# Mutating a minibinder against bacterial arsenate reductase

The target was a bacterial arsenate reductase: MSMQLICTKTCGTCRKAVALLEDKGIAFEYREYRKDPLSKEELLDVLRKLGVGPREVLRTRDANKLGLRGDESDAELIDLMAEHPMLLQRPIGIVGEKAALGRPPEALLEIV

The starting design was a helical minibinder of 70 residues: HHHHHQQEAEEEKRATREYLREMARRLRRLAAAGERGSRRYRRLRRFRRNFARAARREGAWTDEEERQQQ

Co-folded model of the target and the binder:
């Protein structure tokens, strides 16, 4: 069963995750989410599989740079993250009904 | 080890520049579609302004680069 790996080229942790999966011989499909963004439906599905709300996968430094004040509702954050993919924390691995945030990258091994 | 931190910092600066340019392109597309007065346009313009200001503070964006987006 192949992992979908949600990553972006400029992310160092993503590169470490790719290297780890390759070293372990784990097949994955790379999704460059800045060029192929998650839809709102896909984001909701990822959050459900991760078992977390959107704030737990929000890149707060980038949110602060955009001027978000920290009082946004979950619904507002989901809309903003769909519109601004830069706000999504990465890497994220998905295998079937399981997902993991790859921070550290080794967390990805737990859903294989 | 210092090389890894510098490399990551430069990569983040490149990502910042790419994002600022992308937001400028979206604003131009919305303007071309007659949306300059819309809530979507105003919000995106505000977001981009804020992000550019933060990027300038971090040395990732310059006034010259900003003028080139006008």
């Amino acid at each position: 069963m192949s992992m979908q790996l949600i990553c972006t080229k400029t992310c160092g942790t993503c590169r470490k995750a790719v290297a780890l999966l390759e070293d372990k011989g784990i097949a994955f499909e790379y999704r460059e989410y800045r060029k192929d963004p998650l839809s709102k439906e896909e984001l909701l599905d990822v959050l459900r599989k991760l078992g977390v709300g959107p704030r737990e996968v929000l890149r707060t430094r980038d949110a602060n740079k955009l001027g978000l004040r920290g009082d946004e509702s979950d619904a507002e954050l989901i809309d903003l993250m769909a519109e601004h993919p830069m706000l999504l924390q990465r890497p994220i691995g998905i295998v079937g009904e399981k997902a993991a945030l790859g921070r550290p990258p080794e967390a990805l091994l737990e859903i294989v | 080890h210092h090389h890894h931190h510098q490399q990551e910092a430069e990569e983040e600066k490149r990502a910042t520049r790419e994002y600022l340019r992308e937001m400028a392109r979206r604003l131009r597309r919305l303007a071309a579609a007659g949306e300059r007065g819309s809530r979507r346009y105003r919000r995106l313009r505000r977001f981009r302004r804020n992000f550019a200001r933060a990027a300038r503070r971090e040395g990732a964006w310059t006034d010259e680069e900003e003028r080139q987006q006008q």

All structures and effects on binding were computed, not measured.

The design lay against the target along two helices. In helix 1, binder E11 and E12 formed salt bridges with target R15 and R59, and binder Y19 rested on target L66, H84 and M86. In helix 2, binder F47 covered target L66, L68, L80 and H84, while binder F51 met target D62, K65 and L66. Salt bridges flanked these rings, from binder R43 to target E83 and from binder E58 to target R61 and K65.

Each variant was made from, and compared with, the best design so far, called the parent sequence. All mutations were in the binder.

1. R43K+L44T+F47Y was predicted to be harmless, with no clear gain, and was not kept. In helix 2, binder K43 lost the salt bridge to target E83, and T44 lost a faint contact with target H84. Binder Y47 still covered the three target leucines, though no longer the histidine.

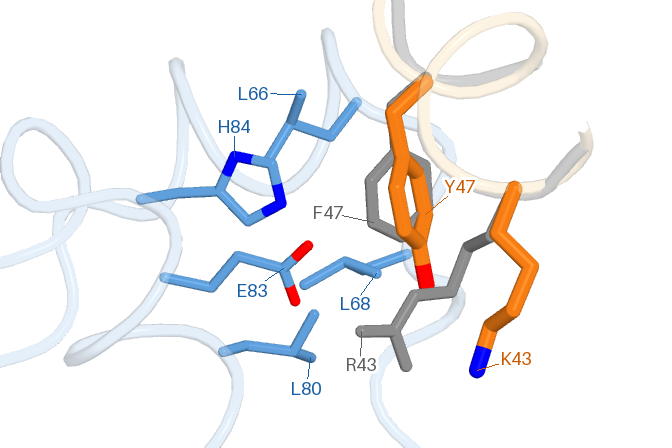
F47Y and R43K are shown with target L66, L68, L80, E83 and H84, with old side chains gray, new ones orange and target residues blue. Dashes in these pictures mark polar contacts in a single prediction; the text follows the consensus of the predictions, so the two can differ.

2. E22D had essentially no predicted effect, so the parent sequence stood. Neither acid at this helix 1 position held a lasting contact with the target, although binder R26 gained a hydrogen bond to target H84.

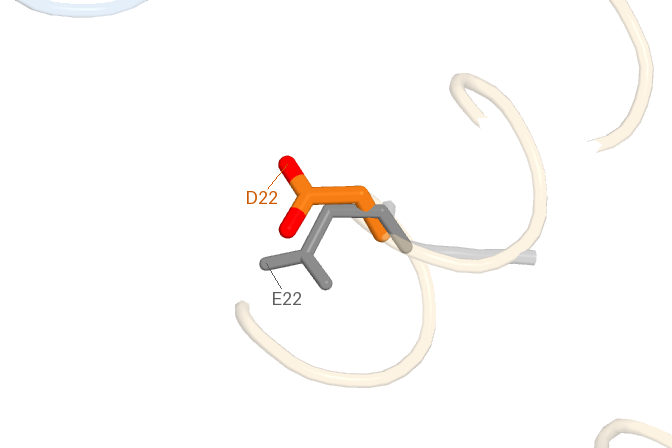
E22D is shown with no target residue near enough to draw.

3. R43Y was predicted to impair binding severely. Arginine had paired with target E83, whereas the variant could not be placed reliably. Since variant 1 lost that salt bridge harmlessly, the bulky ring may have been the problem.

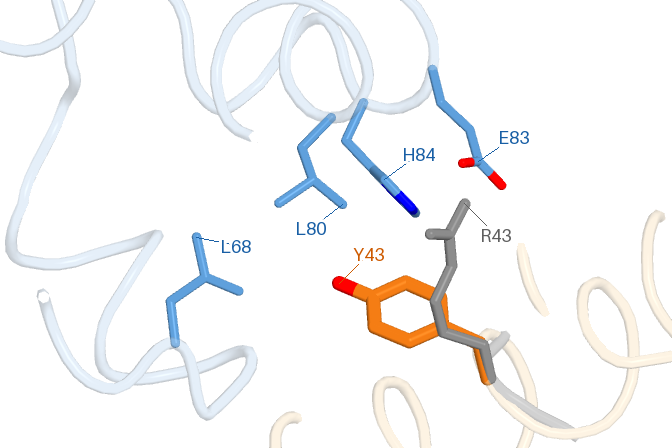
R43Y is laid onto the parent's pose beside target L68, L80, E83 and H84.

4. For E65Q, the predicted effect was neutral, and the mutation was dropped. This binder position in helix 3 had no stable target contact with or without its charge.

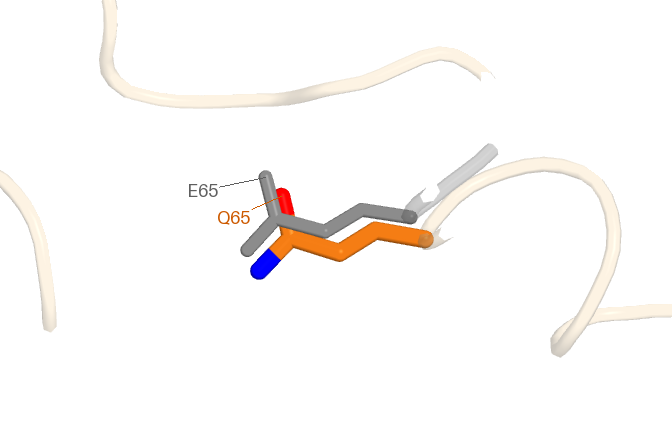
E65Q appears without any nearby target residue.

5. E11D+R26E+F51Y was predicted to improve binding and became the parent sequence. Binder Y51 preserved the ring's packing, reached target M86 and added a hydrogen bond to target D62, a natural partner for a hydroxyl. Binder D11 kept the salt bridge to target R15, while E26 gave up arginine's hydrogen bond to the backbone of target E83. Elsewhere, binder E12 and E22 gained salt bridges to target R61 and R34, and binder Y19 left target H84. No single mutation could be credited.

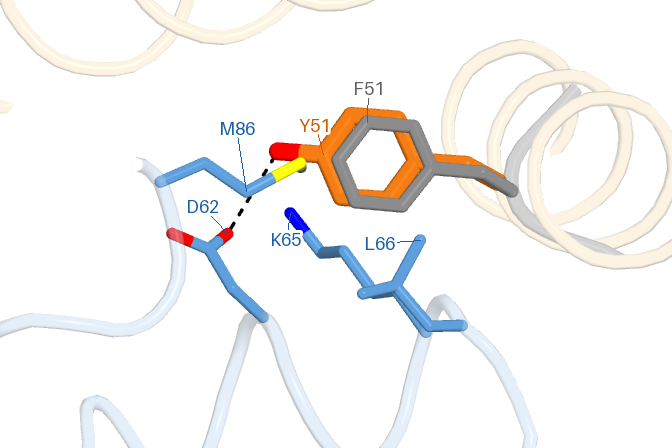
F51Y is shown among target D62, K65, L66 and M86.

6. R14E left predicted binding about the same and was not retained. In helix 1, the arginine had sat near the like charge of target R15, while glutamate only grazed target T10. Any relief from repulsion may have been offset by the lost salt bridge between binder E12 and target R61.

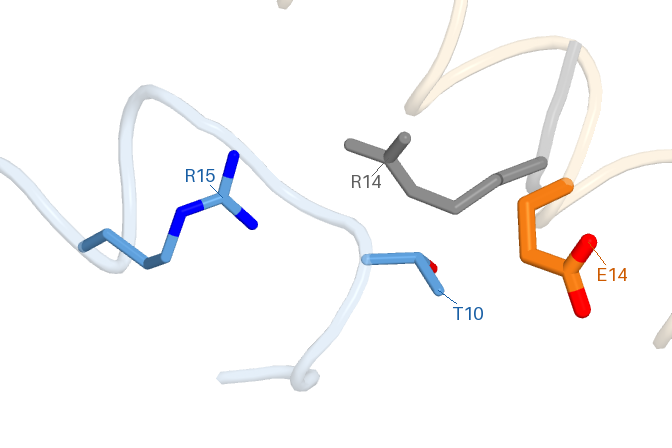
R14E is shown near target T10 and R15.

7. E22D, tried on the new parent sequence, was predicted to be helpful and was carried forward. The shorter acid kept the salt bridge to target R34, and binder Y19 gained a hydrogen bond to target Y33. Unlike in variant 2, this position now had a partner, which the less flexible aspartate may have held more favorably.

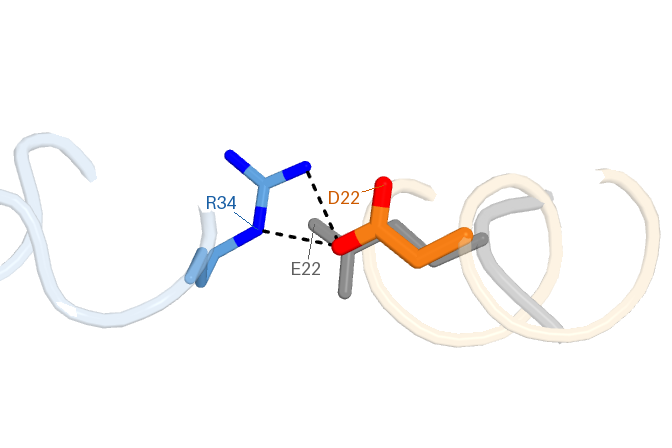
E22D is shown beside target R34.

8. The predicted effect of Y51S was strongly negative. Tyrosine had hydrogen-bonded to target D62 and lain against target K65 and L66, but with serine no dependable binding arrangement emerged. A hydroxyl apparently could not do the job without the ring's reach and surface.

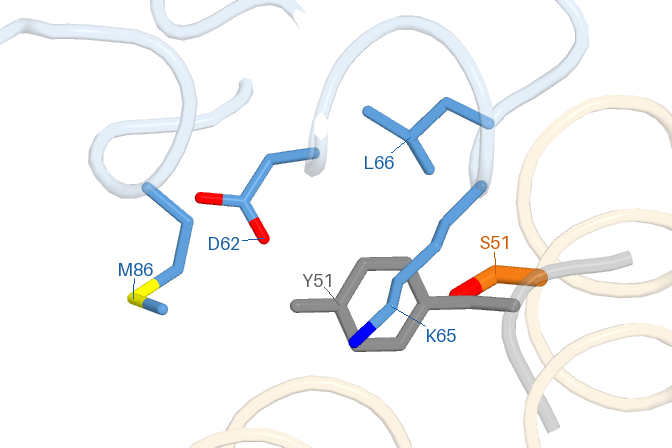
Y51S is shown with target D62, K65, L66 and M86.

9. D11P+A15L+F47A was predicted to be very harmful. Binder P11 lost the salt bridge to target R15, and proline can also disrupt a helix. Binder L15 made fuller contact with target T10, but A47 only brushed target L66 and H84. Uncovering the target's leucine patch was a plausible cause, though it was not tested alone.

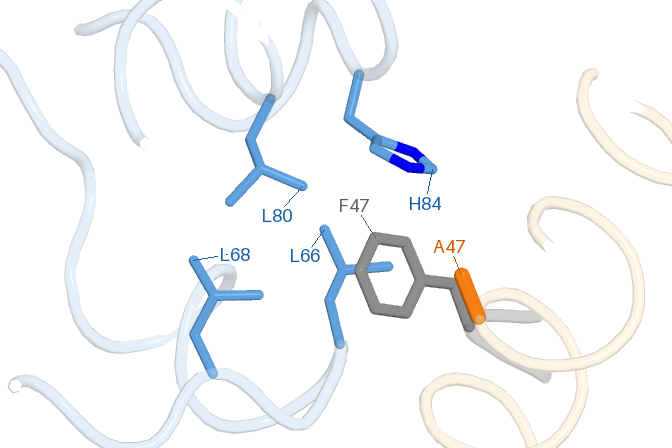
F47A is shown facing target L66, L68, L80 and H84.

10. E18R was predicted to impair binding sharply. In helix 1, the glutamate had rested on target T10 and formed a salt bridge with target R34. Arginine instead put a positive charge beside target R34 and K35, probably turning attraction into repulsion.

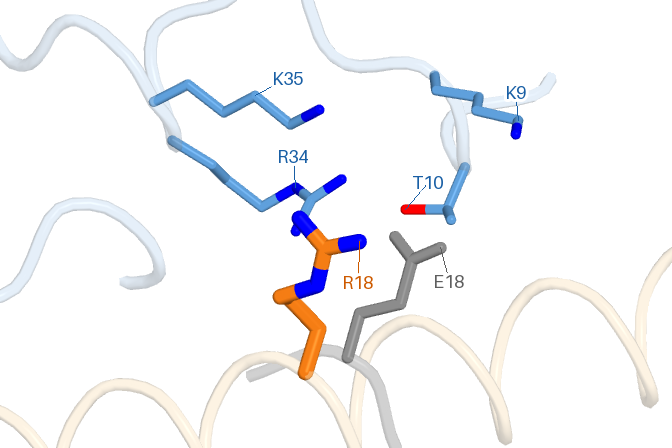
E18R is shown with target K9, T10, R34 and K35.

11. D11A+E12D+A15S had a large negative predicted effect. Binder A11 lost the salt bridge to target R15, and D12 kept the one to target R61 but not to R59. New hydrogen bonds from binder S15 to target T10 apparently did not compensate, though each mutation's share was unknown.

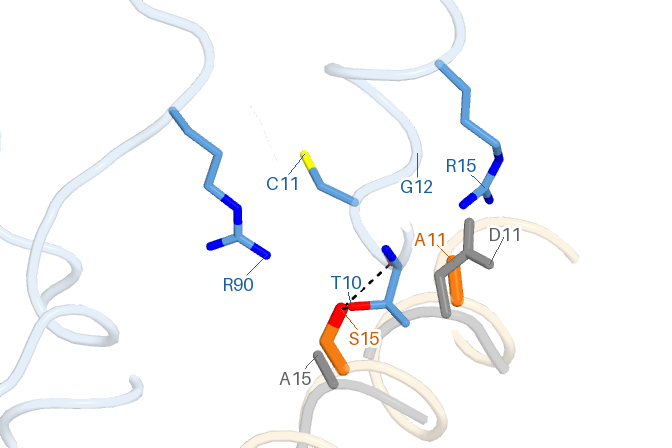
A15S and D11A are shown with target T10, C11, G12, R15 and R90.

12. F47W was predicted to be harmful. Tryptophan stayed on target L80 and H84 but lost target L66 and L68, and binder M23 came away from target M86. The larger ring seemed to fit this hydrophobic patch less well.

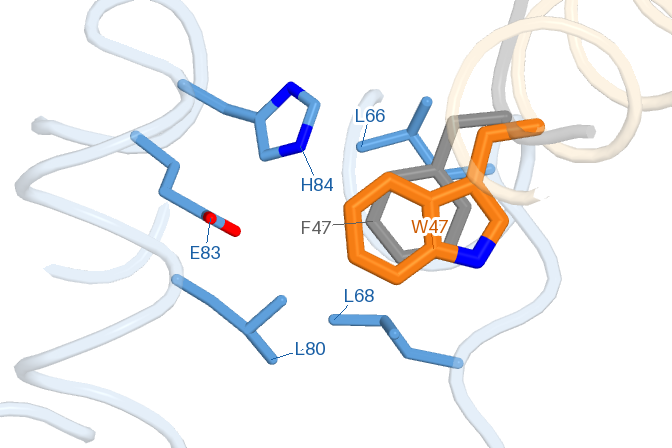
F47W is shown beside target L66, L68, L80, E83 and H84.

13. R14Y+M23V+R40K made little predicted difference and was set aside. Binder Y14 added packing and a hydrogen bond with target K9, V23 lost contact with target M86, and K40 lost a marginal contact with target E83. The gains and losses may have cancelled.

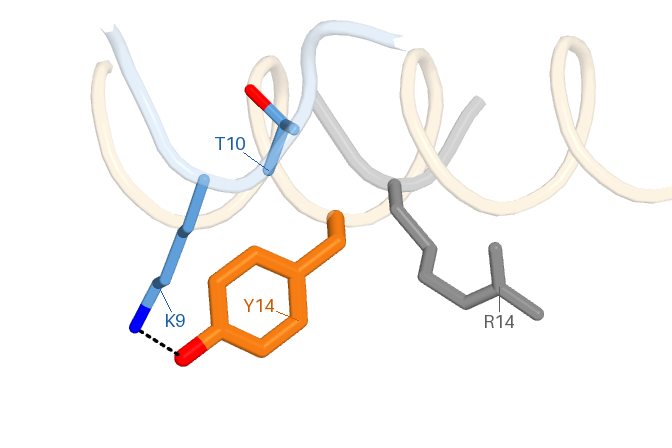
R14Y is shown next to target K9 and T10.

14. D11F was predicted to be harmless but did not displace the parent sequence. The salt bridge to target R15 gave way to packing against target T10, G12 and R15, suggesting that surface contact could substitute for charge pairing here.

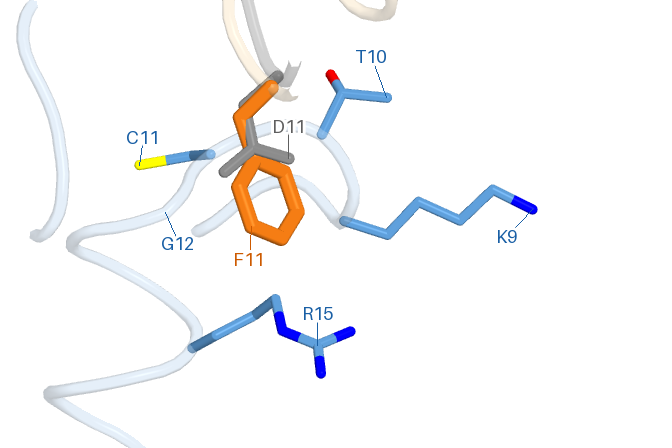
D11F is shown with target K9, T10, C11, G12 and R15.

15. A15T+F47Y+Y51I was predicted to impair binding greatly. Binder A15 had lightly touched target T10 and R90, and both rings had packed around target L66, but the variant had no trustworthy placement. Because F47Y was tolerated in variant 1 and Y51S was not in variant 8, suspicion fell on Y51I, without proof.

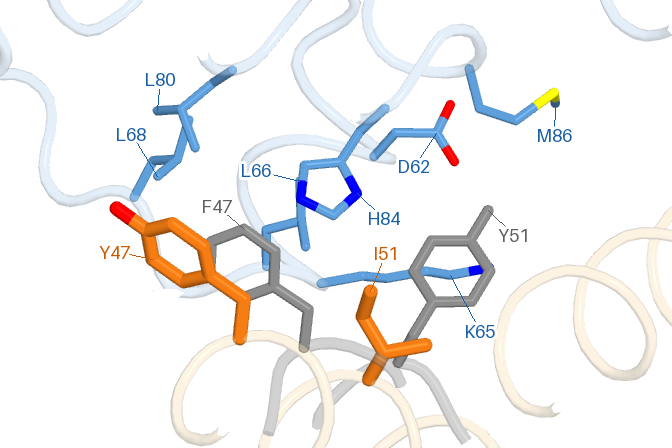
F47Y and Y51I are shown with target D62, K65, L66, L68, L80, H84 and M86.

16. For Y19N, the predicted effect was positive, making this the parent sequence. Asparagine kept contact with target M86 but gave up target Y33 and R34. Meanwhile, binder T16 gained a hydrogen bond to target K65, and binder M23 and R40 settled against target L66 and E83, respectively. The smaller side chain may have let its neighbors seat more closely.

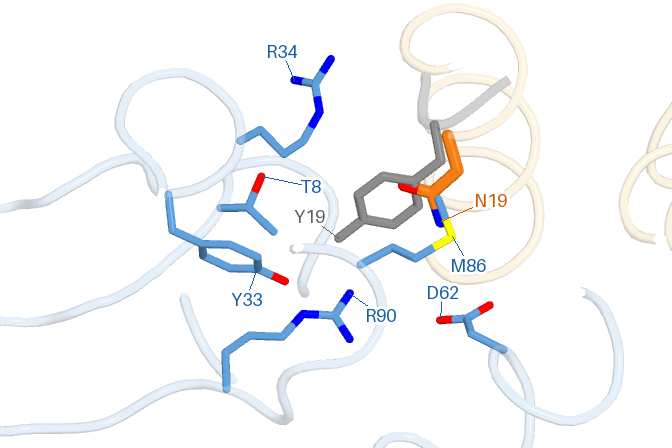
Y19N is shown among target T8, Y33, R34, D62, M86 and R90.

17. D11E was predicted to be neutral and was not adopted. Both acids paired with target R15, suggesting that their length mattered little and that E11D had contributed little in variant 5.

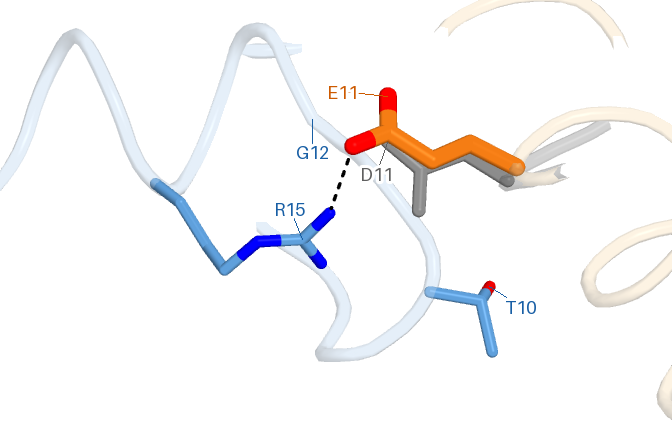
D11E is shown near target T10, G12 and R15.

The best design was variant 16, which carried E11D+Y19N+E22D+R26E+F51Y and was predicted to bind far better than the start, with a confidently modelled interface.

Its sequence was: HHHHHQQEAEDEKRATRENLRDMARELRRLAAAGERGSRRYRRLRRFRRNYARAARREGAWTDEEERQQQ

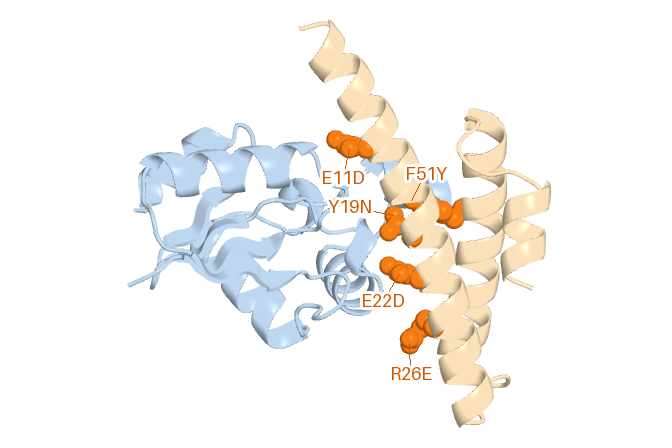
The final complex is shown with the target pale blue, the binder pale orange and side chains that differ from the start as orange spheres.

Overall, the predictions favored two aromatic anchors on binder helix 2: phenylalanine at 47 over target L66, L68, L80 and H84, and tyrosine at 51 against target K65 and L66, hydrogen-bonded to target D62. On helix 1, they favored acids facing the target's arginines, with binder E18 and D22 at target R34 and, less certainly, binder E12 at target R59. Asparagine was preferred to tyrosine at binder position 19, while position 11 accepted either acid or phenylalanine.

In the binder, the predictions argued against a positive charge at 18, tyrosine at 43, tryptophan at 47 and loss of the ring at 51. On the weaker evidence of combined mutations, they also disfavored shrinking 47 to alanine or giving up the salt bridges to target R15 and R59 together.